# Substitutions in a minibinder against a CdiI immunity protein

The target was a CdiI immunity protein domain-containing protein from Thiodiazotropha.

Target sequence: MRMNKEALNYFFKGYFHQDWFAEYGIFENAVRDFCDNESESRVTSVKIAIDELIAHGDVTEQMIYEFGGYVKPSALDFTPEEWLTKVVEIMGE

Starting binder sequence: PSEEELIQELVKKAIKEILEAKSDEEKVKVIAKYILEEAKDEVGKEVGERIYAILKKDENLEKLYIKAVEKAKEIRDAAEARGLSIEEYLENQ

Here is the predicted structure of the unmutated complex.
């Protein structure tokens, strides 16, 4: 299965960069800012990429870091899959 | 102490300070301080994430956390506009 690495990198490096917590305070704000400021096409591409990552399984916090995301789902009381599922839910609101 | 023990101790200290604050306004200020201070490294980010996960369980504390996110952004923006560090800006209140 090919992962859309460009879409995942764009999302995580852009909205979960090293200083995301200082900028957004909660992860939901980062996701909502992405949806508010990006084209419908970009949001759709990223949502699909995340859905494919979830469907592949065995998502780890290390994989999120490797895509450029400085967020740790376990600190938020989520598994990586639970967290990504919540992210996609916010995108579909 | 291990990194996990350090994080747990910092989270416990933060929650105690937040709950001991004498008013909702003071709670918001304390939370905003933690958002601004803890965002600078990975240990601090994890502490901040765990604080949010805890406060989110209480509807009133969650509302104060959300207010504190906005307050932290206001402080950060004001300091930047004045060419000050966050610490310098807060000293001039």
């Amino acid at each position: 299965m090919r992962m859309n690495k460009e879409a995942l990198n764009y999302f995580f490096k852009g909205y979960f960069h090293q200083d995301w917590f200082a900028e957004y305070g909660i992860f939901e704000n980062a996701v909502r800012d992405f949806c508010d400021n990006e084209s419908e096409s970009r949001v759709t591409s990223v949502k699909i990429a995340i859905d494919e990552l979830i469907a592949h399984g065995d998502v780890t916090e290390q994989m999120i870091y490797e895509f450029g995301g400085y967020v740790k789902p376990s600190a938020l009381d989520f598994t990586p899959e639970e967290w990504l599922t919540k992210v996609v839910e916010i995108m579909g609101e | 102490p291990s990194e996990e023990e350090l994080i747990q101790e910092l989270v416990k200290k933060a929650i105690k300070e937040i709950l001991e604050a004498k008013s909702d306004e003071e709670k918001v200020k304390v939370i905003a301080k933690y958002i601004l201070e803890e965002a600078k490294d990975e240990v601090g980010k994890e502490v901040g994430e765990r604080i949010y996960a805890i406060l989110k369980k209480d509807e009133n504390l969650e509302k104060l956390y959300i207010k504190a996110v906005e307050k932290a952004k206001e402080i950060r923006d004001a300091a930047e506009a004045r060419g000050l560090s966050i610490e310098e800006y807060l000293e001039n209140q």

None of these binders was made or tested; all structures and binding effects are predictions.

## Step 1: alanine 39 to isoleucine

Changing the starting binder's alanine 39 to isoleucine was predicted to be severely damaging. This loop alanine had rested against target Ala22, and the variant had no reliable binding pose. A branched side chain may have been too bulky for the space.

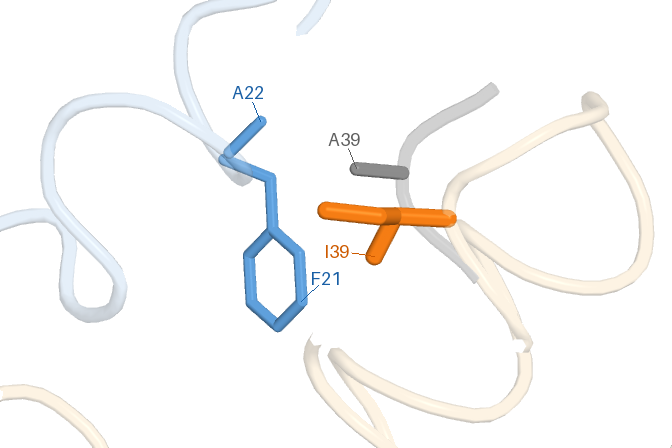
Alanine 39 to isoleucine, with the old side chain gray, the new one orange, and target Phe21 and Ala22 blue. These views use one predicted model apiece and draw its polar contacts as dashes; some don't hold up in repeat predictions, and the text doesn't count them.

## Step 2: glutamate 49 to tryptophan

Glutamate 49 to tryptophan, in helix 3, was expected to reduce affinity. The glutamate had touched target Trp20, Ala75 and Leu76 and hydrogen-bonded to the backbone of Lys72. The variant could not be placed with confidence, perhaps because a large, rigid ring fitted poorly where a flexible polar chain had been.

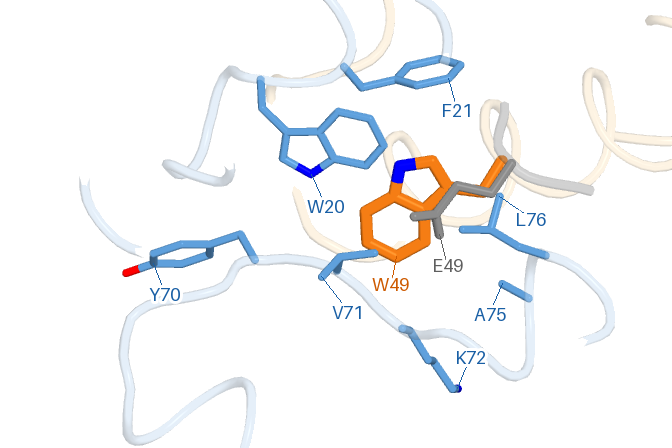
Glutamate 49 to tryptophan, near target Trp20, Lys72, Ala75 and Leu76.

## Step 3: lysine 45 to isoleucine, glutamate 49 to glutamine

Two helix 3 substitutions, lysine 45 to isoleucine and glutamate 49 to glutamine, were predicted to be advantageous and became the running best. Ile45 gave up the lysine's hydrogen bond to the target's Gln18 backbone, but kept target Trp20 and Phe21 and added Tyr70. Gln49 retained target Ala75 and Leu76, losing Trp20 and the Lys72 hydrogen bond. A hydrophobic side chain plausibly suited the three aromatic rings better than lysine, although neither substitution was tried alone.

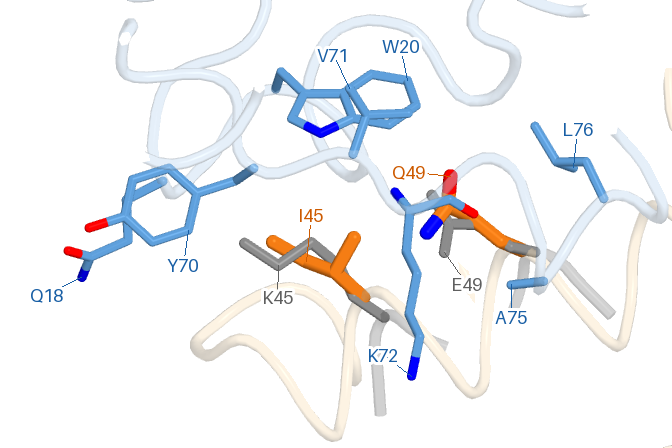
Lysine 45 to isoleucine and glutamate 49 to glutamine, with target Gln18, Trp20, Tyr70, Lys72 and Leu76.

## Step 4: isoleucine 45 to glutamate, glutamate 46 to leucine, arginine 50 to glutamine

Together, isoleucine 45 to glutamate, glutamate 46 to leucine and arginine 50 to glutamine were expected to hurt badly. No dependable complex emerged. The set put a charge at the aromatic patch, removed Glu46's salt bridge to target Lys72 and altered a residue touching target Ala75. Any of these could have outweighed relief of the repulsion between binder Arg50 and target Lys72.

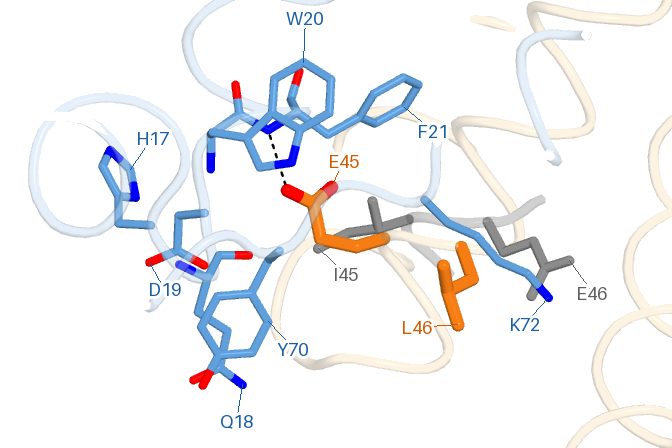
Isoleucine 45 to glutamate and glutamate 46 to leucine, beside target Trp20, Phe21, Tyr70 and Lys72.

## Step 5: glutamate 46 to aspartate

A large loss of affinity was predicted for glutamate 46 to aspartate. The glutamate had both lain against target Lys72 and paired with its charge, and the variant's pose was uncertain. Aspartate keeps the charge but is one methylene shorter, suggesting that reach mattered.

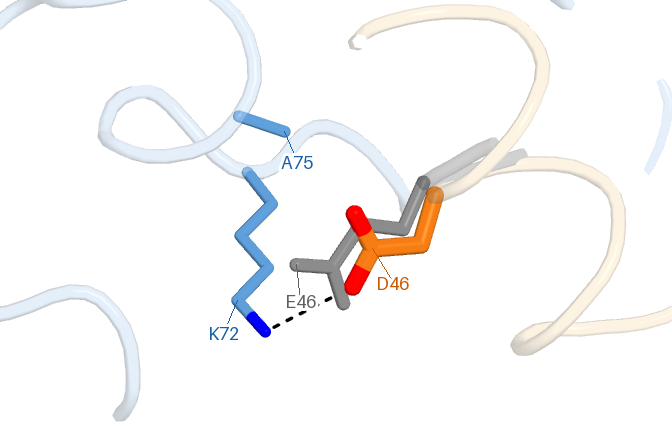
Glutamate 46 to aspartate, with target Lys72 and Ala75.

## Step 6: isoleucine 35 to methionine, glutamate 46 to threonine, lysine 57 to glutamine

Combining isoleucine 35 to methionine, glutamate 46 to threonine and lysine 57 to glutamine was predicted to be very damaging, leaving no trustworthy pose. Ile35 in helix 2 had contacted target Phe21 and Ala22, whereas Lys57 only grazed target Asp77. Neutral threonine cannot form the salt bridge to target Lys72, a likely but unisolated cause.

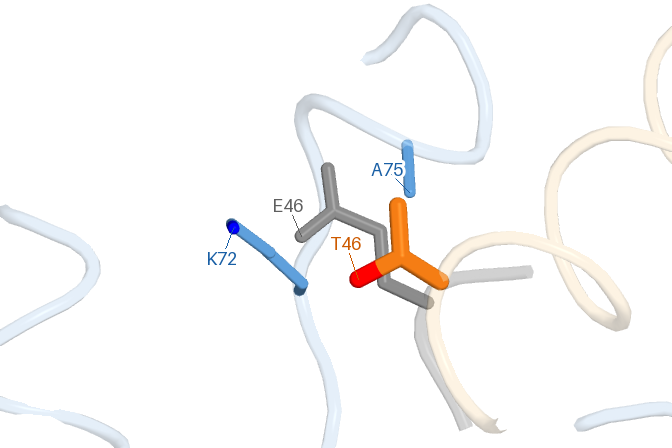
Glutamate 46 to threonine, with target Lys72 and Ala75.

## Step 7: isoleucine 35 to phenylalanine, isoleucine 45 to leucine

Isoleucine 35 to phenylalanine with isoleucine 45 to leucine was predicted to be tolerated, making little difference, so the running best stayed. Phe35 kept target Phe21 and exchanged Ala22 for Gly25. Leu45 kept target Phe21 and Tyr70 but lost Trp20, which binder Gln49 picked up. This surface apparently accepted more than one arrangement of hydrophobic side chains.

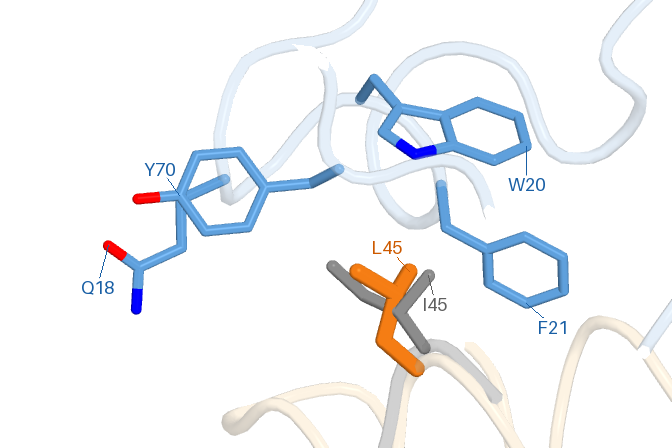
Isoleucine 45 to leucine, among target Gln18, Trp20, Phe21 and Tyr70.

## Step 8: alanine 53 to glutamate, lysine 57 to histidine

In helix 3, alanine 53 to glutamate and lysine 57 to histidine were expected to reduce affinity sharply. Ala53 had sat against target Leu76, Lys57 had brushed target Asp77, and the variant found no convincing placement. A larger, charged group beside the leucine may have been the problem.

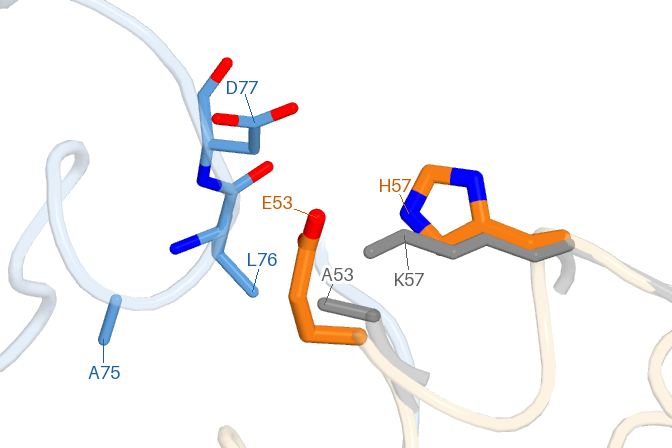
Alanine 53 to glutamate and lysine 57 to histidine, near target Ala75, Leu76 and Asp77.

## Step 9: lysine 33 to arginine

Lysine 33 to arginine, in helix 2, was expected to enhance affinity greatly and joined the running best. Neither side chain made steady contact with the target. Elsewhere, binder Gln49 gained target Phe21, but the contacts did not explain so large an effect.

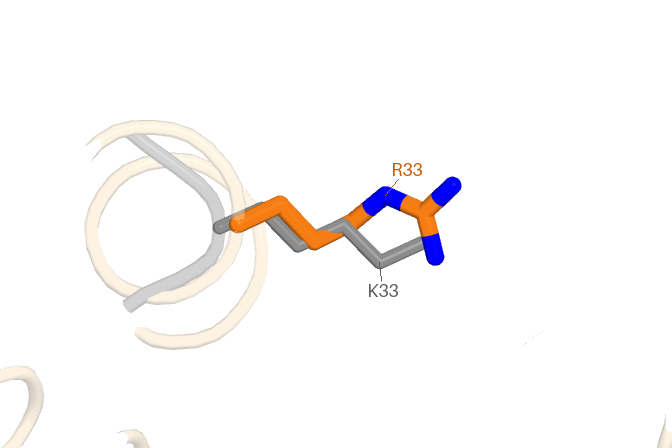
Lysine 33 to arginine, with no target residue close enough to draw.

## Step 10: glutamate 46 to aspartate

Repeated on the new running best, glutamate 46 to aspartate was expected to hurt. Asp46 preserved the salt bridge to target Lys72 but no longer packed against it. Binder Ile45, Gln49 and Ile66 also lost target Tyr70, Val71 and Ile26, respectively. Charge alone again seemed insufficient.

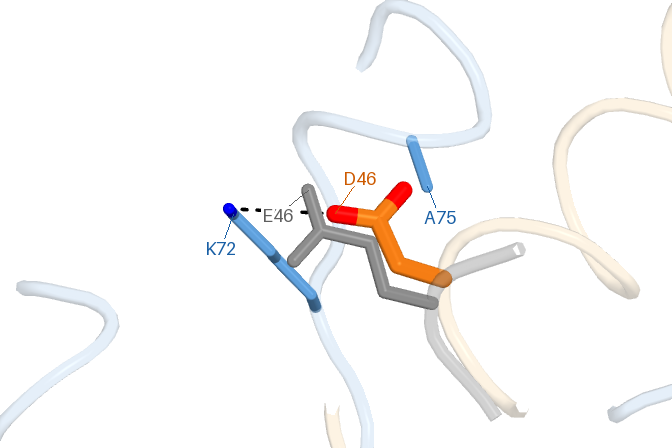
Glutamate 46 to aspartate, beside target Lys72 and Ala75.

## Step 11: isoleucine 35 to methionine, glutamate 46 to serine, tyrosine 52 to phenylalanine

The trio of isoleucine 35 to methionine, glutamate 46 to serine and tyrosine 52 to phenylalanine was predicted to be highly damaging. The original residues had met target Ala22, Lys72 and Ile26, respectively, and no clear binding mode survived. Losing the salt bridge fitted earlier results, though the other substitutions may have contributed.

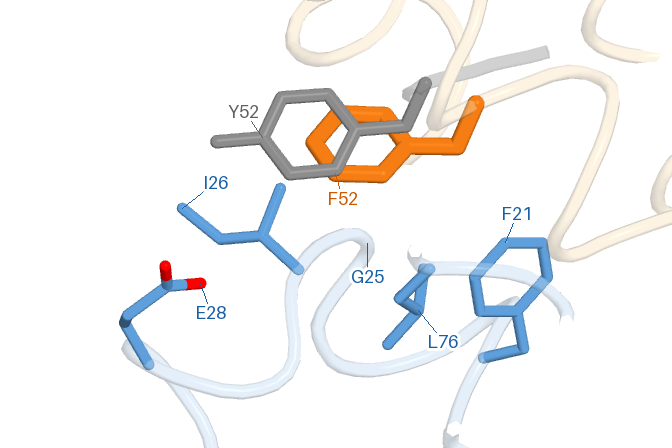
Tyrosine 52 to phenylalanine, near target Phe21, Ile26, Glu28 and Leu76.

## Step 12: alanine 39 to methionine, glutamine 49 to asparagine, tyrosine 65 to glutamate

Predicted affinity fell steeply with alanine 39 to methionine, glutamine 49 to asparagine and tyrosine 65 to glutamate. In the running best, Ala39 touched target Phe21, while Gln49 reached target Phe21, Val71, Ala75 and Leu76 and hydrogen-bonded to the Lys72 backbone. Tyr65, in helix 4, covered target Gly25 and Ile26 and hydrogen-bonded to the glycine's backbone. The variant had no credible pose; added bulk, shortened reach and a lost ring were all possible causes.

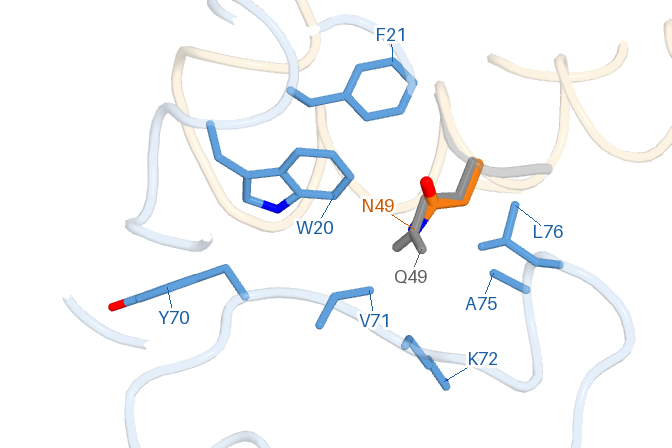
Glutamine 49 to asparagine, overlaid on the earlier design's pose, with target Phe21, Val71, Lys72, Ala75 and Leu76.

## Step 13: isoleucine 45 to alanine, tyrosine 65 to histidine

Pairing isoleucine 45 to alanine with tyrosine 65 to histidine was expected to hurt severely. Ile45 had contacted target Gln18, Trp20, Phe21 and Tyr70, whereas alanine held none of them steadily. His65 lost the backbone hydrogen bond and only skimmed target Gly25 and Ile26. The smaller side chains apparently loosened two patches at once.

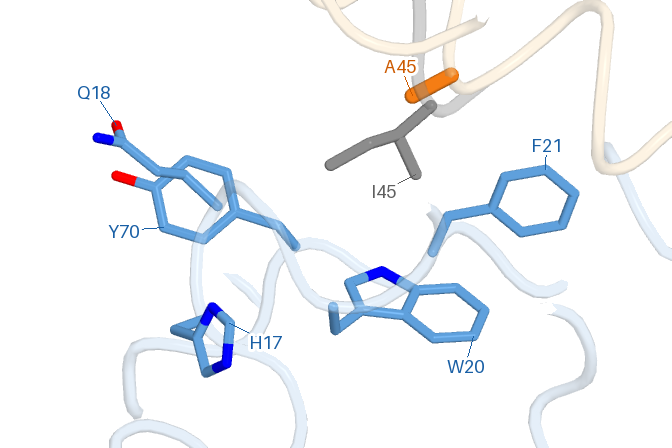
Isoleucine 45 to alanine, with target Gln18, Trp20, Phe21 and Tyr70.

## Step 14: isoleucine 45 to valine

On its own, isoleucine 45 to valine was predicted to be damaging. Valine still touched target Trp20 and Phe21 but missed Gln18 and Tyr70. Both side chains are branched and hydrophobic, so the extra carbon probably helped isoleucine span the patch.

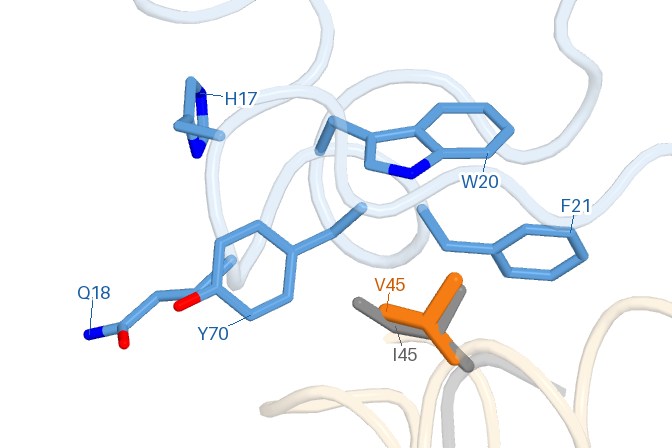
Isoleucine 45 to valine, among target Gln18, Trp20, Phe21 and Tyr70.

## Step 15: proline 1 to methionine, tyrosine 34 to phenylalanine, arginine 76 to asparagine

Proline 1 to methionine, tyrosine 34 to phenylalanine and arginine 76 to asparagine were together expected to help, and all entered the running best. Positions 1 and 34 had no steady target contact before or after. In helix 4, Asn76 rested on target Ala22, giving up arginine's hydrogen bonds to the Ala22 and Glu23 backbones.

Meanwhile, binder Ile35 regained target Phe21, and the binder's loop residue Asp41 formed a backbone-to-backbone hydrogen bond with target Gln18, despite approaching the like-charged Asp19. These gains may have explained the benefit, but no single substitution could be credited.

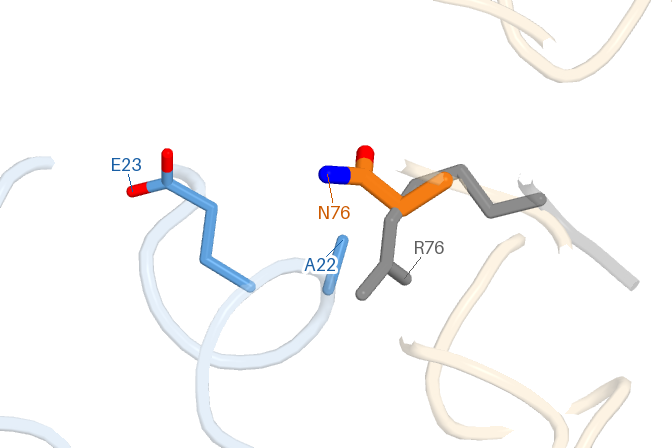
Arginine 76 to asparagine, beside target Ala22 and Glu23.

## Step 16: glutamate 59 to proline

Glutamate 59 to proline was expected to reduce affinity greatly. Neither residue steadily touched the target, yet binder Asp41 lost its hydrogen bond to target Gln18. Proline restricts the backbone and lacks an amide hydrogen, so it may have acted indirectly by disturbing helix 4.

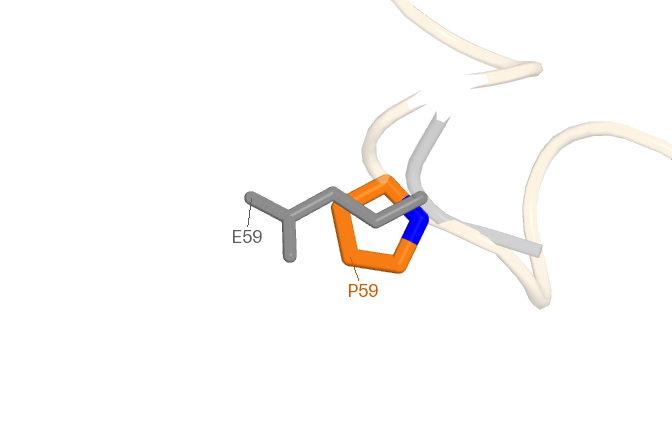
Glutamate 59 to proline, with no target residue near enough to show.

## Step 17: leucine 6 to arginine, tyrosine 65 to phenylalanine, asparagine 76 to arginine

A variant carrying leucine 6 to arginine, tyrosine 65 to phenylalanine and asparagine 76 to arginine was predicted to lose affinity. Position 6, in helix 1, remained without steady target contact, and Arg76 only grazed target Ala22 and Glu23. Phe65 kept target Ile26 and added Phe21, but lost the Gly25 hydrogen bond. The bond from binder Asp41 to target Gln18 also disappeared, and either loss could have mattered.

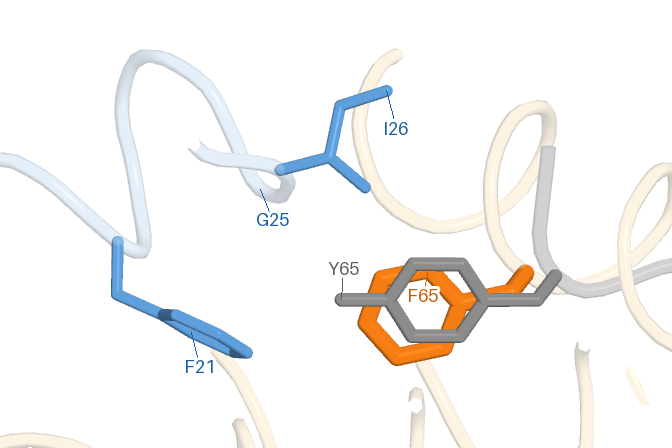
Tyrosine 65 to phenylalanine, with target Phe21, Gly25 and Ile26.

## Step 18: glutamate 3 to arginine, tyrosine 65 to phenylalanine

Glutamate 3 to arginine with tyrosine 65 to phenylalanine was expected to hurt. Phe65 again met target Phe21 and Ile26, and the binder's hydrogen bonds to target Gly25 and Gln18 again vanished. The repeat suggested that the tyrosine hydroxyl was useful, although Arg3 in helix 1 also brought a positive charge near target Lys72.

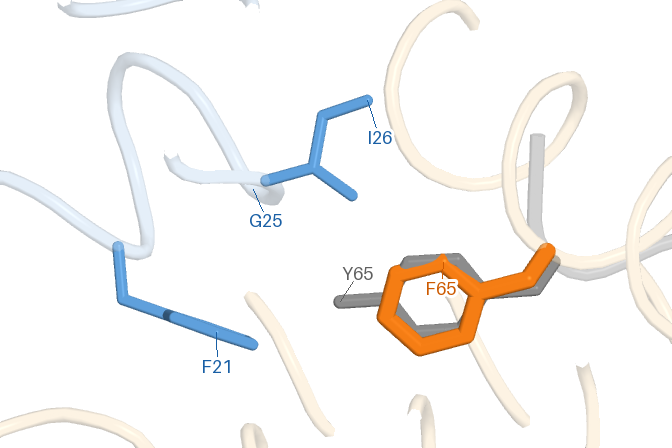
Tyrosine 65 to phenylalanine, beside target Phe21, Gly25 and Ile26.

## Step 19: isoleucine 35 to tryptophan, aspartate 41 to asparagine, asparagine 76 to methionine

Isoleucine 35 to tryptophan, aspartate 41 to asparagine and asparagine 76 to methionine were jointly predicted to be severely damaging. The replaced residues had contacted target Phe21, Gln18 and Ala22, respectively, and the variant could not be reliably positioned. Crowding by tryptophan or methionine may have outweighed removing a negative charge near target Asp19.

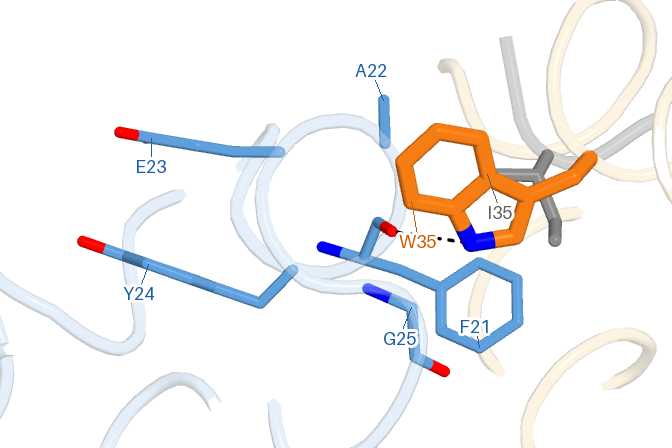
Isoleucine 35 to tryptophan, along target Phe21 through Gly25.

## What the predictions favor for this target

The overall best design came from step 15 and was predicted to be far better than the start. It carried Met1, Arg33, Phe34, Ile45, Gln49 and Asn76, and its interface was modelled with confidence.

Final binder sequence: MSEEELIQELVKKAIKEILEAKSDEEKVKVIARFILEEAKDEVGIEVGQRIYAILKKDENLEKLYIKAVEKAKEINDAAEARGLSIEEYLENQ

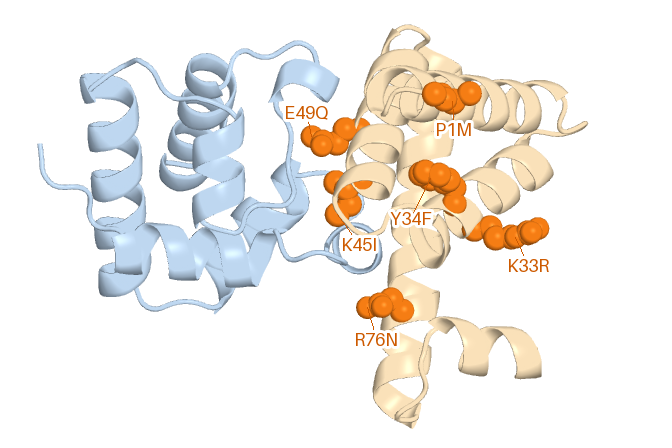
The final complex, with the target pale blue, the binder pale orange, and side chains that differ from the start as orange spheres.

The predictions favored an interface centred on binder helix 3. Position 45 suited a hydrophobic side chain of isoleucine or leucine size, facing target Trp20, Phe21 and Tyr70. Position 46 did best with glutamate, long enough to pack against target Lys72 while forming a salt bridge. At 49, glutamine spanned target Phe21 and Leu76 and hydrogen-bonded to the Lys72 backbone.

Around that core, the better designs had a hydrophobic residue at 35, alanines at 39 and 53, and tyrosine at 65, which lay on target Ile26 and bonded to the Gly25 backbone. The backbone bond from binder Asp41 to target Gln18 accompanied the best result, and arginine was favored at binder position 33 for reasons the contacts left unclear.

The predictions argued against shortening binder residues 45 or 46, adding bulk at 39 or 49, and placing proline at 59. Less certainly, because the substitutions came in groups, they also disfavored removing the charge at 46, introducing a negative charge at 45 or 53, and replacing the tyrosine at 65.